Nanobody changes at a surface site of proline racemase

A tryptophan on a helix, bordered by strands and loops, marks the site studied here on proline racemase from Kineosphaera limosa. All structures and binding effects were computed rather than measured, and may be mistaken.

Target sequence: MRTMPHSLPPATEHYQSVDYHTGGEPFRIVTSLPIDIEGANVPAKRVFAMANPQIERIRRILCHEPRGHADMYGGFVVEPDDAGAHFGVLFWHKDGFSTACGHGTIALGVWAIESGLVPADPSGITEVIIDVPSGRVTARVHTAADGTVQCADFLNVPSYVLATDVPVQTSRGELSVDVTYGGAIYAQLDAASVGLQVTPEYVDDRDAVLPMVTGMAYRTGEHTFVIDSRDDLTPGFVLR

Starting nanobody: EVQLVESGGGLVQAGGSLRLSCVASGIIYGEINVAWYRQPPGNERDWVATILGKIKQFADSVKGRFTVSRDNAKNTLYLQMNSLEPEDTATYYCWDFRRLIWGQGTLVTVSS

This is the structural model for those sequences.
């Protein structure tokens, strides 16, 4: 049997992504890694990732030039803390792992619906529940009757997230499907006042209705990044 | 180009089992992640199960009866269907989350 003419190795180091932008801010979604990110919950997984040189190397490969750039943002999709969320994510950018990312959460919500990871609710509003290092957050994704995504709201849940799928969403379109610590209080306020429901104290907003940030994200491509091992075998004559 | 081909469908008596395969072909890097959908005759495609990395999720109608797994060495994903009922009769498809492509489908008929 013959080897390849020049014996090229059959296996190369590679990484895959699906890329989005939210209002021009990029978000690179990565669902597969060659190494497990360990931890009992997303915050612990973030600590593990920050301390793991191989994971840090992967972040730099995907975030820095030439495969990324100074404004690149992304996330590693991981297991959620429990069955109450659809998935978890570790956000990253050029300087490391962050704990929150609003444009990234919007992009993840849109991605979850467009990819089919989370089935769109026939009512036209689907809550995508995501465990991020700063807590459990919701992307509320709006779809047309044909399933086309129209926009997404980022709901930053305050202190405690107890549940996000209450019966109200099926018959009462609106509103308020997040149940925070005082969740019964939220449900009552939703029935009485419309809105946006973060928590009573948080939303006391007679004024503020700023608990949601609405945006839209668009898929810009999918990538397979290949690392040629031969580049590491050419030590530069560039002694600086 | 990556293509998905489902197989393993057929006629089975109620209470029986089938294992469906979704084989990915083409140049493939990394693991393949899919959802299984089914389309009952005359109806829309309904989500059945998902395997994405270590995440496995199931529709309520199949929890406890269906399981999913993968064999990365063969670029194959499996849907194990147990305790089949006539209502499980459908064409079953796999869907690739990253490439946004469907397989061709494999028909499962569960007779009473």
């Amino acid at each position: 049997m013959r080897t390849m003419p020049h014996s090229l190795p059959p296996a190369t180091e590679h990484y895959q992504s699906v890329d989005y932008h939210t209002g021009g801010e990029p978000f690179r979604i990565v669902t597969s890694l060659p190494i497990d990110i360990e931890g009992a919950n997303v915050p612990a997984k973030r600590v593990f990732a920050m301390a793991n040189p191989q994971i840090e190397r992967i972040r730099r490969i995907l975030c820095h030039e030439p495969r990324g750039h100074a404004d690149m943002y992304g996330g590693f999709v991981v297991e959620p803390d429990d069955a109450g969320a659809h998935f978890g994510v570790l956000f990253w950018h050029k300087d490391g792992f962050s704990t929150a990312c609003g444009h990234g959460t919007i992009a993840l919500g849109v991605w979850a619906i467009e990819s089919g990871l989370v089935p769109a609710d026939p009512s036209g509003i689907t809550e995508v529940i995501i465990d991020v290092p700063s807590g459990r957050v919701t992307a509320r994704v709006h779809t047309a009757a044909d399933g086309t995504v129209q926009c997404a709201d980022f709901l930053n849940v305050p202190s405690y997230v107890l549940a996000t799928d209450v019966p109200v969403q099926t018959s009462r379109g609106e509103l308020s499907v997040d149940v925070t610590y005082g969740g019964a209080i939220y449900a009552q306020l939703d029935a009485a006042s419309v809105g946006l429901q973060v928590t009573p104290e948080y939303v006391d907003d007679r004024d503020a209705v700023l608990p949601m940030v609405t945006g839209m994200a668009y898929r810009t491509g999918e990538h397979t990044f290949v690392i040629d091992s031969r580049d590491d075998l050419t030590p530069g004559f560039v002694l600086r | 180009e990556v293509q998905l081909v489902e197989s393993g469908g057929g006629l089975v008596q109620a209470g029986g089992s089938l294992r469906l395969s979704c084989v990915a072909s083409g140049i493939i890097y990394g693991e393949i992640n899919v959802a299984w959908y089914r389309q009952p005759p005359g109806n829309e495609r309904d989500w059945v199960a998902t395997i994405l990395g270590k995440i496995k999720q199931f529709a309520d109608s199949v929890k406890g009866r269906f399981t999913v797994s993968r064999d990365n060495a063969k670029n194959t994903l499996y849907l194990q269907m147990n305790s089949l009922e006539p209502e499980d009769t459908a064409t079953y498809y796999c869907w690739d989350f990253r490439r946004l492509i469907w397989g061709q489908g494999t028909l499962v008929t569960v007779s009473s």

Residues were numbered sequentially along each chain, not by an antibody scheme. Each step changed one binder residue and was compared with the working design, the best obtained up to that point.

Step 1. Asn33→His, in CDR1, was predicted to be strongly deleterious and was dropped. The asparagine had formed a hydrogen bond with target Ser32. The variant could not be placed reliably on the target, so its contacts were unknown, but the ring may have been too bulky for this position.

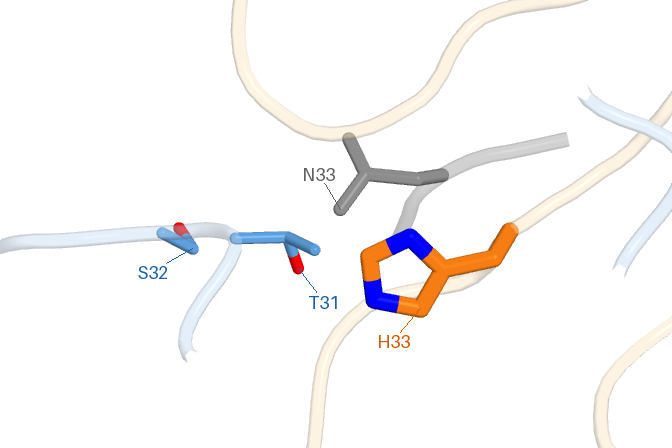
Asn33→His beside target Thr31 and Ser32, with the old side chain in gray, the new one in orange and target residues in blue. The close-ups each come from a single predicted structure, whose polar contacts are dashed; the text goes by what most predictions agree on, which may be fewer bonds.

Step 2. Ile55→Met, in CDR2, was expected to reduce affinity and was not kept. Isoleucine had rested against target Val78, Glu79 and Phe87, whereas methionine exchanged Val78 for Pro80. A compact, branched side chain probably suited this largely nonpolar patch better than a long, flexible one.

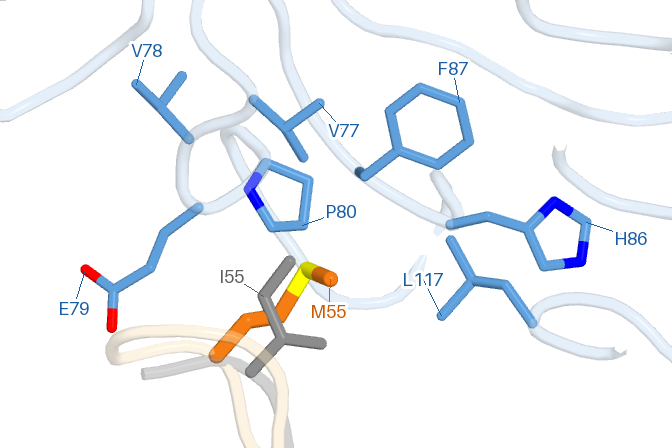
Ile55→Met near target Val78, Glu79, Pro80 and Phe87.

Step 3. Arg98→Trp, in CDR3, was predicted to be deleterious, so arginine stayed. It had lain against target Gln16 and Val18, with hydrogen bonds to Thr224 and the His223 backbone. Tryptophan touched more of the target and bonded to its Ser17 backbone, but gave up both of those earlier bonds. Losing a positive charge near target Glu222 may also have mattered.

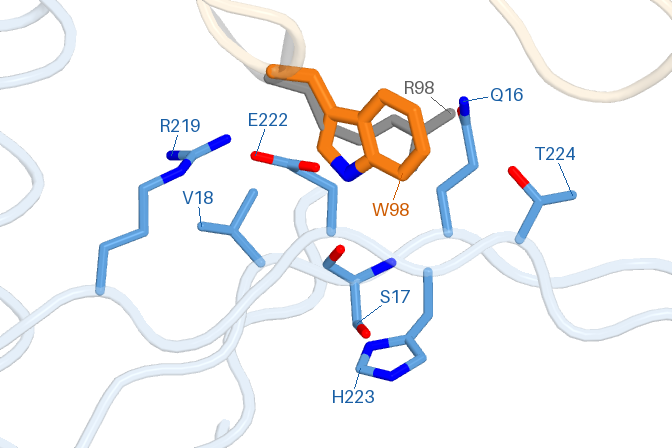
Arg98→Trp among target Gln16, Ser17, Val18, Glu222, His223 and Thr224.

Step 4. Tyr29→Phe, in CDR1, was predicted to be neutral and was not adopted. Both rings lay against target His14 and Thr224, and the backbone hydrogen bond to target Gln16 persisted. The tyrosine hydroxyl therefore appeared to contribute little.

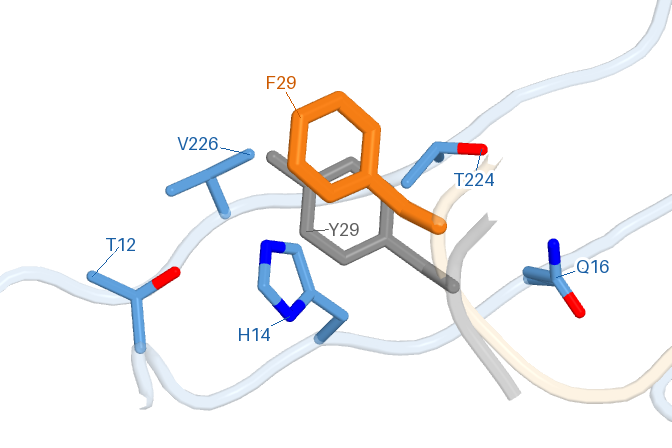
Tyr29→Phe beside target His14, Gln16 and Thr224.

Step 5. Gln57→Arg, in CDR2, was expected to enhance affinity greatly and entered the working design. Glutamine had bonded to the backbone of target His86. Arginine instead lay along target His86 and Leu117 and hydrogen-bonded to the Leu117 backbone. Binder Trp47 and Thr50 gained bonds to the backbone of target Gly116, while binder Tyr37 lost its bond there and binder Asn33 lost its bond to target Ser32. Arginine's reach and several hydrogen-bond donors probably helped seat the binder on the loop following the target's helix.

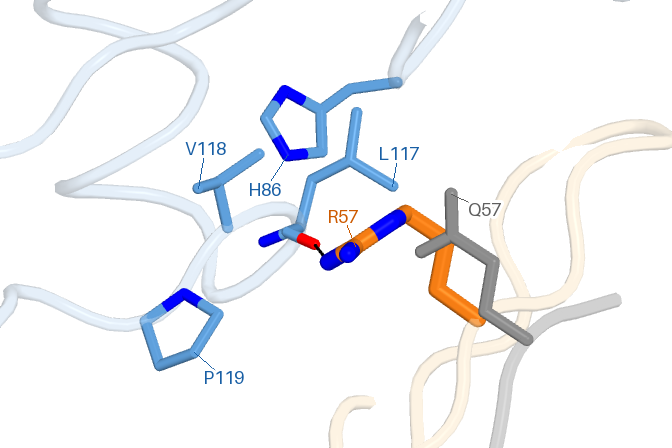
Gln57→Arg beside target His86, Leu117, Val118 and Pro119.

Step 6. Asn33→Asp was predicted to be beneficial and was carried forward. By this point asparagine only grazed target Thr31, whereas aspartate formed a hydrogen bond with it. The similarly sized carboxylate was plausibly a better acceptor for the threonine hydroxyl. The gain came even though binder Arg98 lost a salt bridge to target Glu222 and its bond to the His223 backbone.

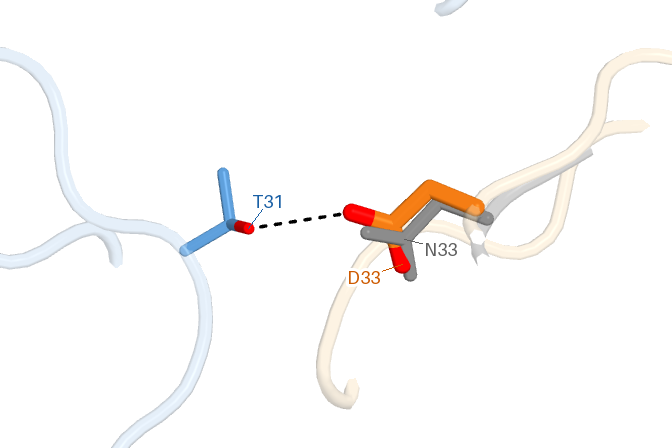
Asn33→Asp beside target Thr31.

Step 7. Gly30→Asp, in CDR1, was expected to reduce affinity and was discarded. Glycine had made a backbone hydrogen bond to target His14. Aspartate instead touched target Gln16 and Thr224 and bonded to the latter, while binder Tyr29 took over the bond to His14. The added contacts did not explain the outcome, although the loop may have needed glycine's backbone freedom.

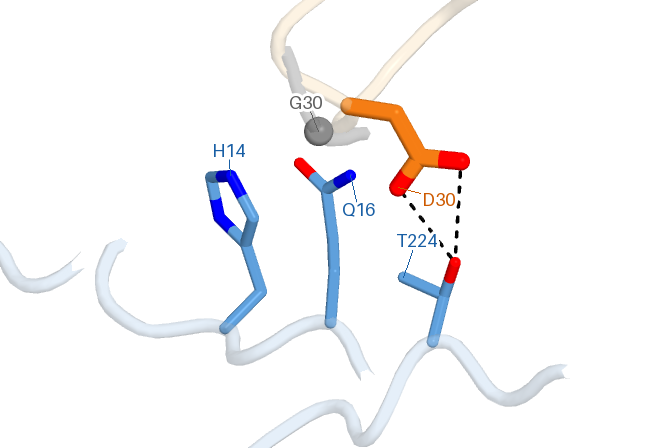
Gly30→Asp near target His14, Gln16 and Thr224.

Step 8. Arg98→Lys left predicted affinity essentially unchanged, and arginine was retained. Arginine had contacted target Gln16, Val18 and Glu222. Lysine hydrogen-bonded to Gln16, stayed against Val18 and preserved the backbone bond to target Arg219. Either long, positively charged side chain seemed adequate.

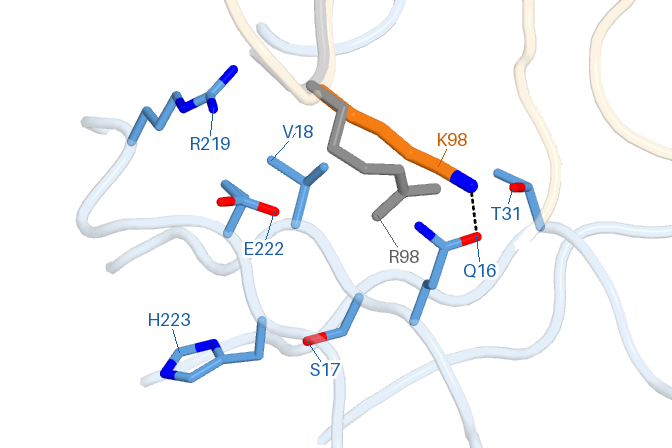
Arg98→Lys among target Gln16, Val18, Arg219 and Glu222.

Step 9. Arg98→Leu was expected to reduce affinity sharply and was rejected. Leucine kept the contacts with target Gln16, Val18 and Glu222 and the backbone bond to Arg219, so local packing did not account for the loss. Farther away, binder Trp47 and Thr50 lost their bonds to target Gly116. Together with the tryptophan and lysine variants, this suggested a preference for a flexible, positive side chain at position 98.

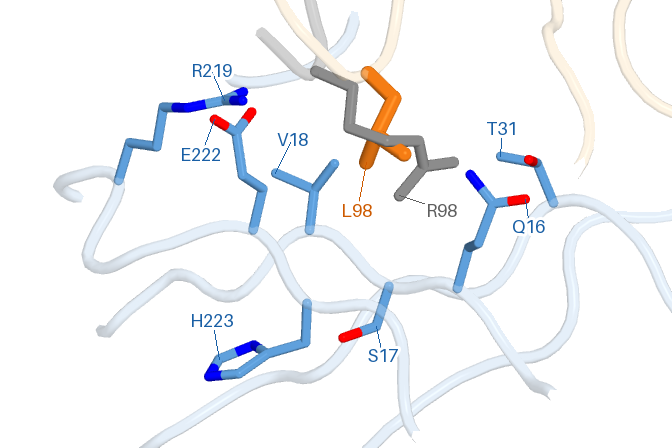
Arg98→Leu among target Gln16, Val18, Arg219 and Glu222.

Step 10. Ile55→Asp was predicted to be highly deleterious, and the working design stood. Isoleucine had been nestled against target Phe87 and Leu117, while the variant yielded no dependable binding pose. A carboxylate would probably pay a heavy price for shedding water beside these hydrophobic residues.

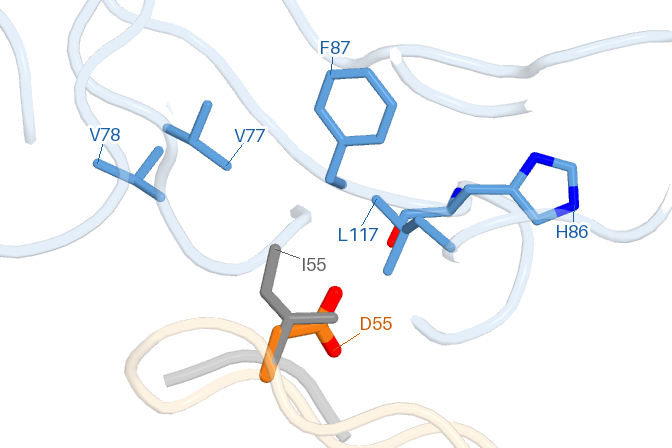
Ile55→Asp, overlaid on the earlier design's pose, near target Phe87 and Leu117.

Step 11. Gly53→Glu, in CDR2, was expected to reduce affinity substantially and was set aside. Glycine had scarcely reached target Thr31 and Ser32. Glutamate met Ser32 and hydrogen-bonded to it, but binder Leu52 and Phe97 lost contact with target Trp111, and binder Arg57 no longer lay against target Leu117. The added side chain may have pushed the binder off these hydrophobic surfaces.

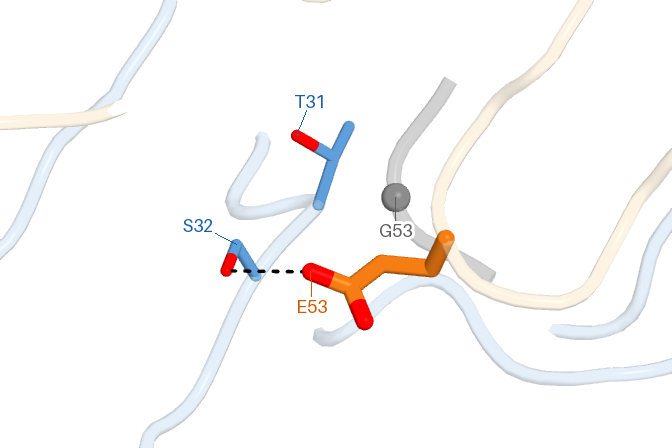
Gly53→Glu beside target Thr31 and Ser32.

Step 12. Arg57→Lys was predicted to be deleterious and was not taken further. Lysine stayed against target His86 and bonded to its backbone, as glutamine had, but lacked arginine's packing and hydrogen bond with target Leu117. The bonds from binder Trp47 and Thr50 to target Gly116 also disappeared. Positive charge alone thus seemed insufficient, pointing to a role for the guanidinium group.

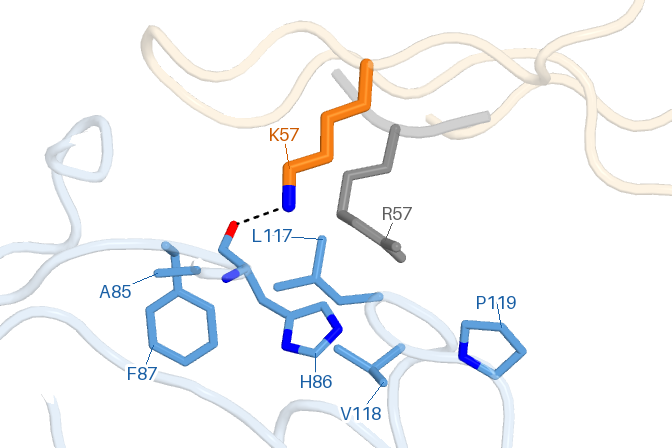
Arg57→Lys beside target His86, Leu117 and Pro119.

Step 13. Gly53→His was expected to reduce affinity, so glycine remained. Histidine leaned on target Ser32, which glycine had only brushed. As with glutamate, binder Phe97 came away from target Trp111 and binder Arg57 lost its packing against target Leu117. Similar losses from two chemically different residues suggested that there was little room for a side chain.

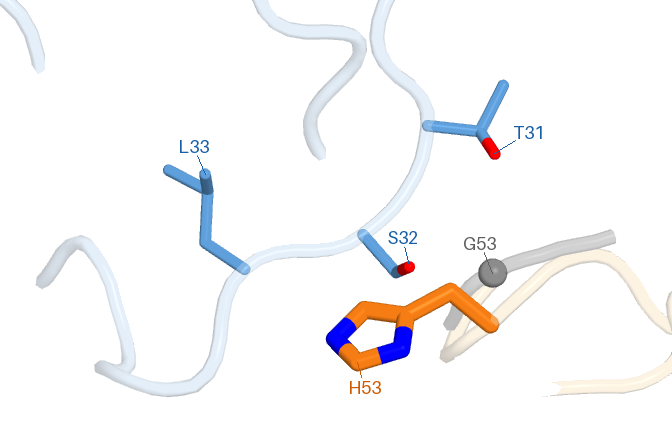
Gly53→His beside target Thr31, Ser32 and Leu33.

Step 14. Ile55→Lys was predicted to be severely deleterious and was discarded. Isoleucine's contacts with target Phe87 and Leu117 gave way to marginal ones with Glu79, Pro80 and His86, and binder Asp33 lost its bond to target Thr31. With both charges disfavored and methionine also inferior, the position appeared to need a compact hydrophobic residue.

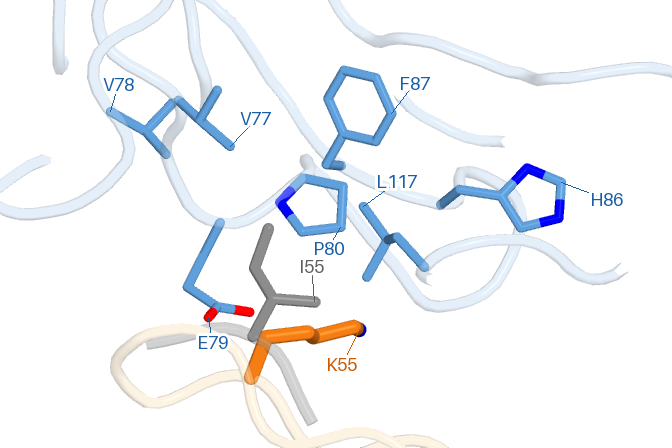
Ile55→Lys near target Glu79, Pro80, His86, Phe87 and Leu117.

Step 15. Leu52→Ile, in CDR2, was expected to enhance affinity and joined the working design. Both isomers sat against target Thr31, Trp111 and Leu117, so the contacts did not reveal the reason. Branching closer to the backbone may have improved the fit or steadied the loop.

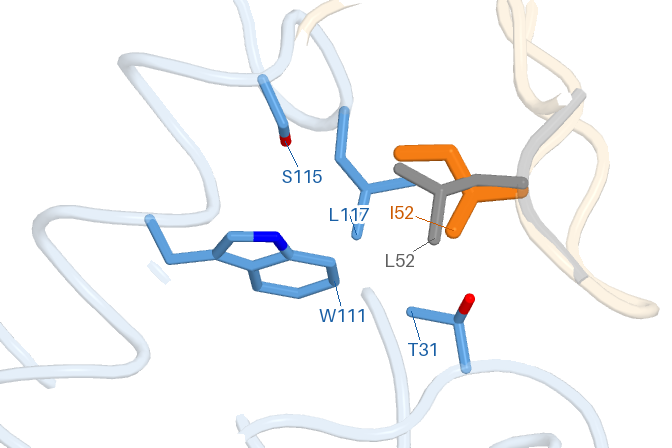
Leu52→Ile among target Thr31, Trp111 and Leu117.

Step 16. Phe97→Tyr, in CDR3, was predicted to be neutral, and phenylalanine was kept. Tyrosine preserved the contacts with target Trp111 and Ser115 and the backbone bond to Arg219. It gained target Val18 but lost packing against Tyr20, Glu114 and Arg219. Its hydroxyl found no hydrogen-bond partner on the target and seemed merely tolerated.

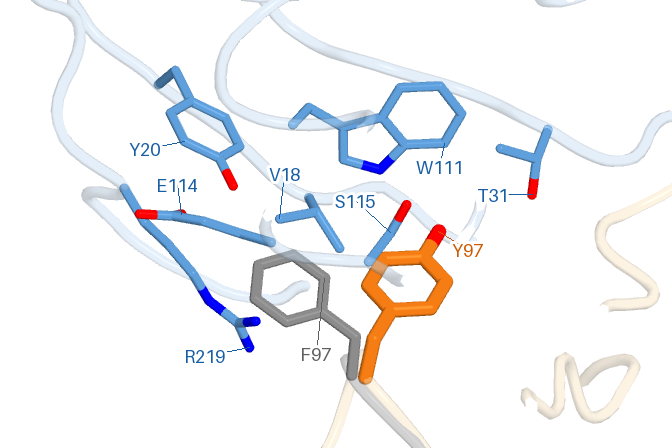
Phe97→Tyr among target Val18, Tyr20, Trp111, Glu114, Ser115 and Arg219.

The best design overall carried Asn33→Asp + Leu52→Ile + Gln57→Arg. Its interface was modelled with confidence, and it was expected to bind much more strongly than the starting nanobody.

Final nanobody: EVQLVESGGGLVQAGGSLRLSCVASGIIYGEIDVAWYRQPPGNERDWVATIIGKIKRFADSVKGRFTVSRDNAKNTLYLQMNSLEPEDTATYYCWDFRRLIWGQGTLVTVSS

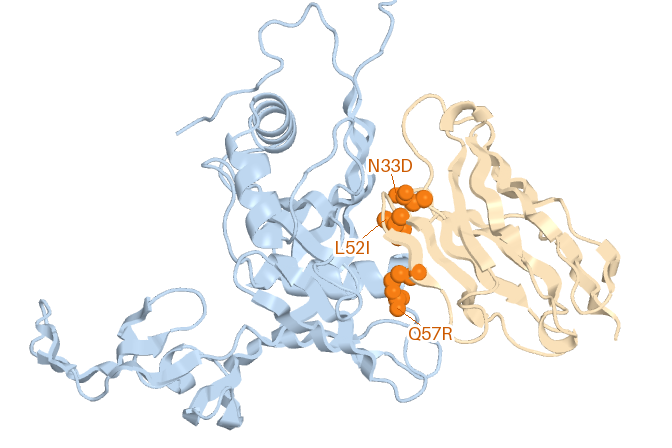
The final complex, with the target in pale blue, the binder in pale orange and the side chains that differ from the start as orange spheres.

The predictions favored a binder that covered the hydrophobic surface of target Trp111, Leu117 and Phe87, using isoleucine at binder positions 52 and 55 and phenylalanine or tyrosine at 97. They favored arginine specifically at binder position 57, reaching the backbone of target Leu117, and aspartate at 33, bonding to target Thr31. Along the target's strands, arginine or lysine served at binder position 98 and either tyrosine or phenylalanine at 29. The salt bridge from binder Lys54 to target Asp36 and the bonds from binder Trp47 and Thr50 to target Gly116 also formed part of the final interface, but those residues were never varied.

The predictions argued against charge or methionine at binder position 55, histidine at 33, lysine at 57, hydrophobic replacements at 98, and the side chains tried in place of Gly30 and Gly53. A new hydrogen bond was not enough to justify a change, particularly when contact with target Trp111 and Leu117 was lost.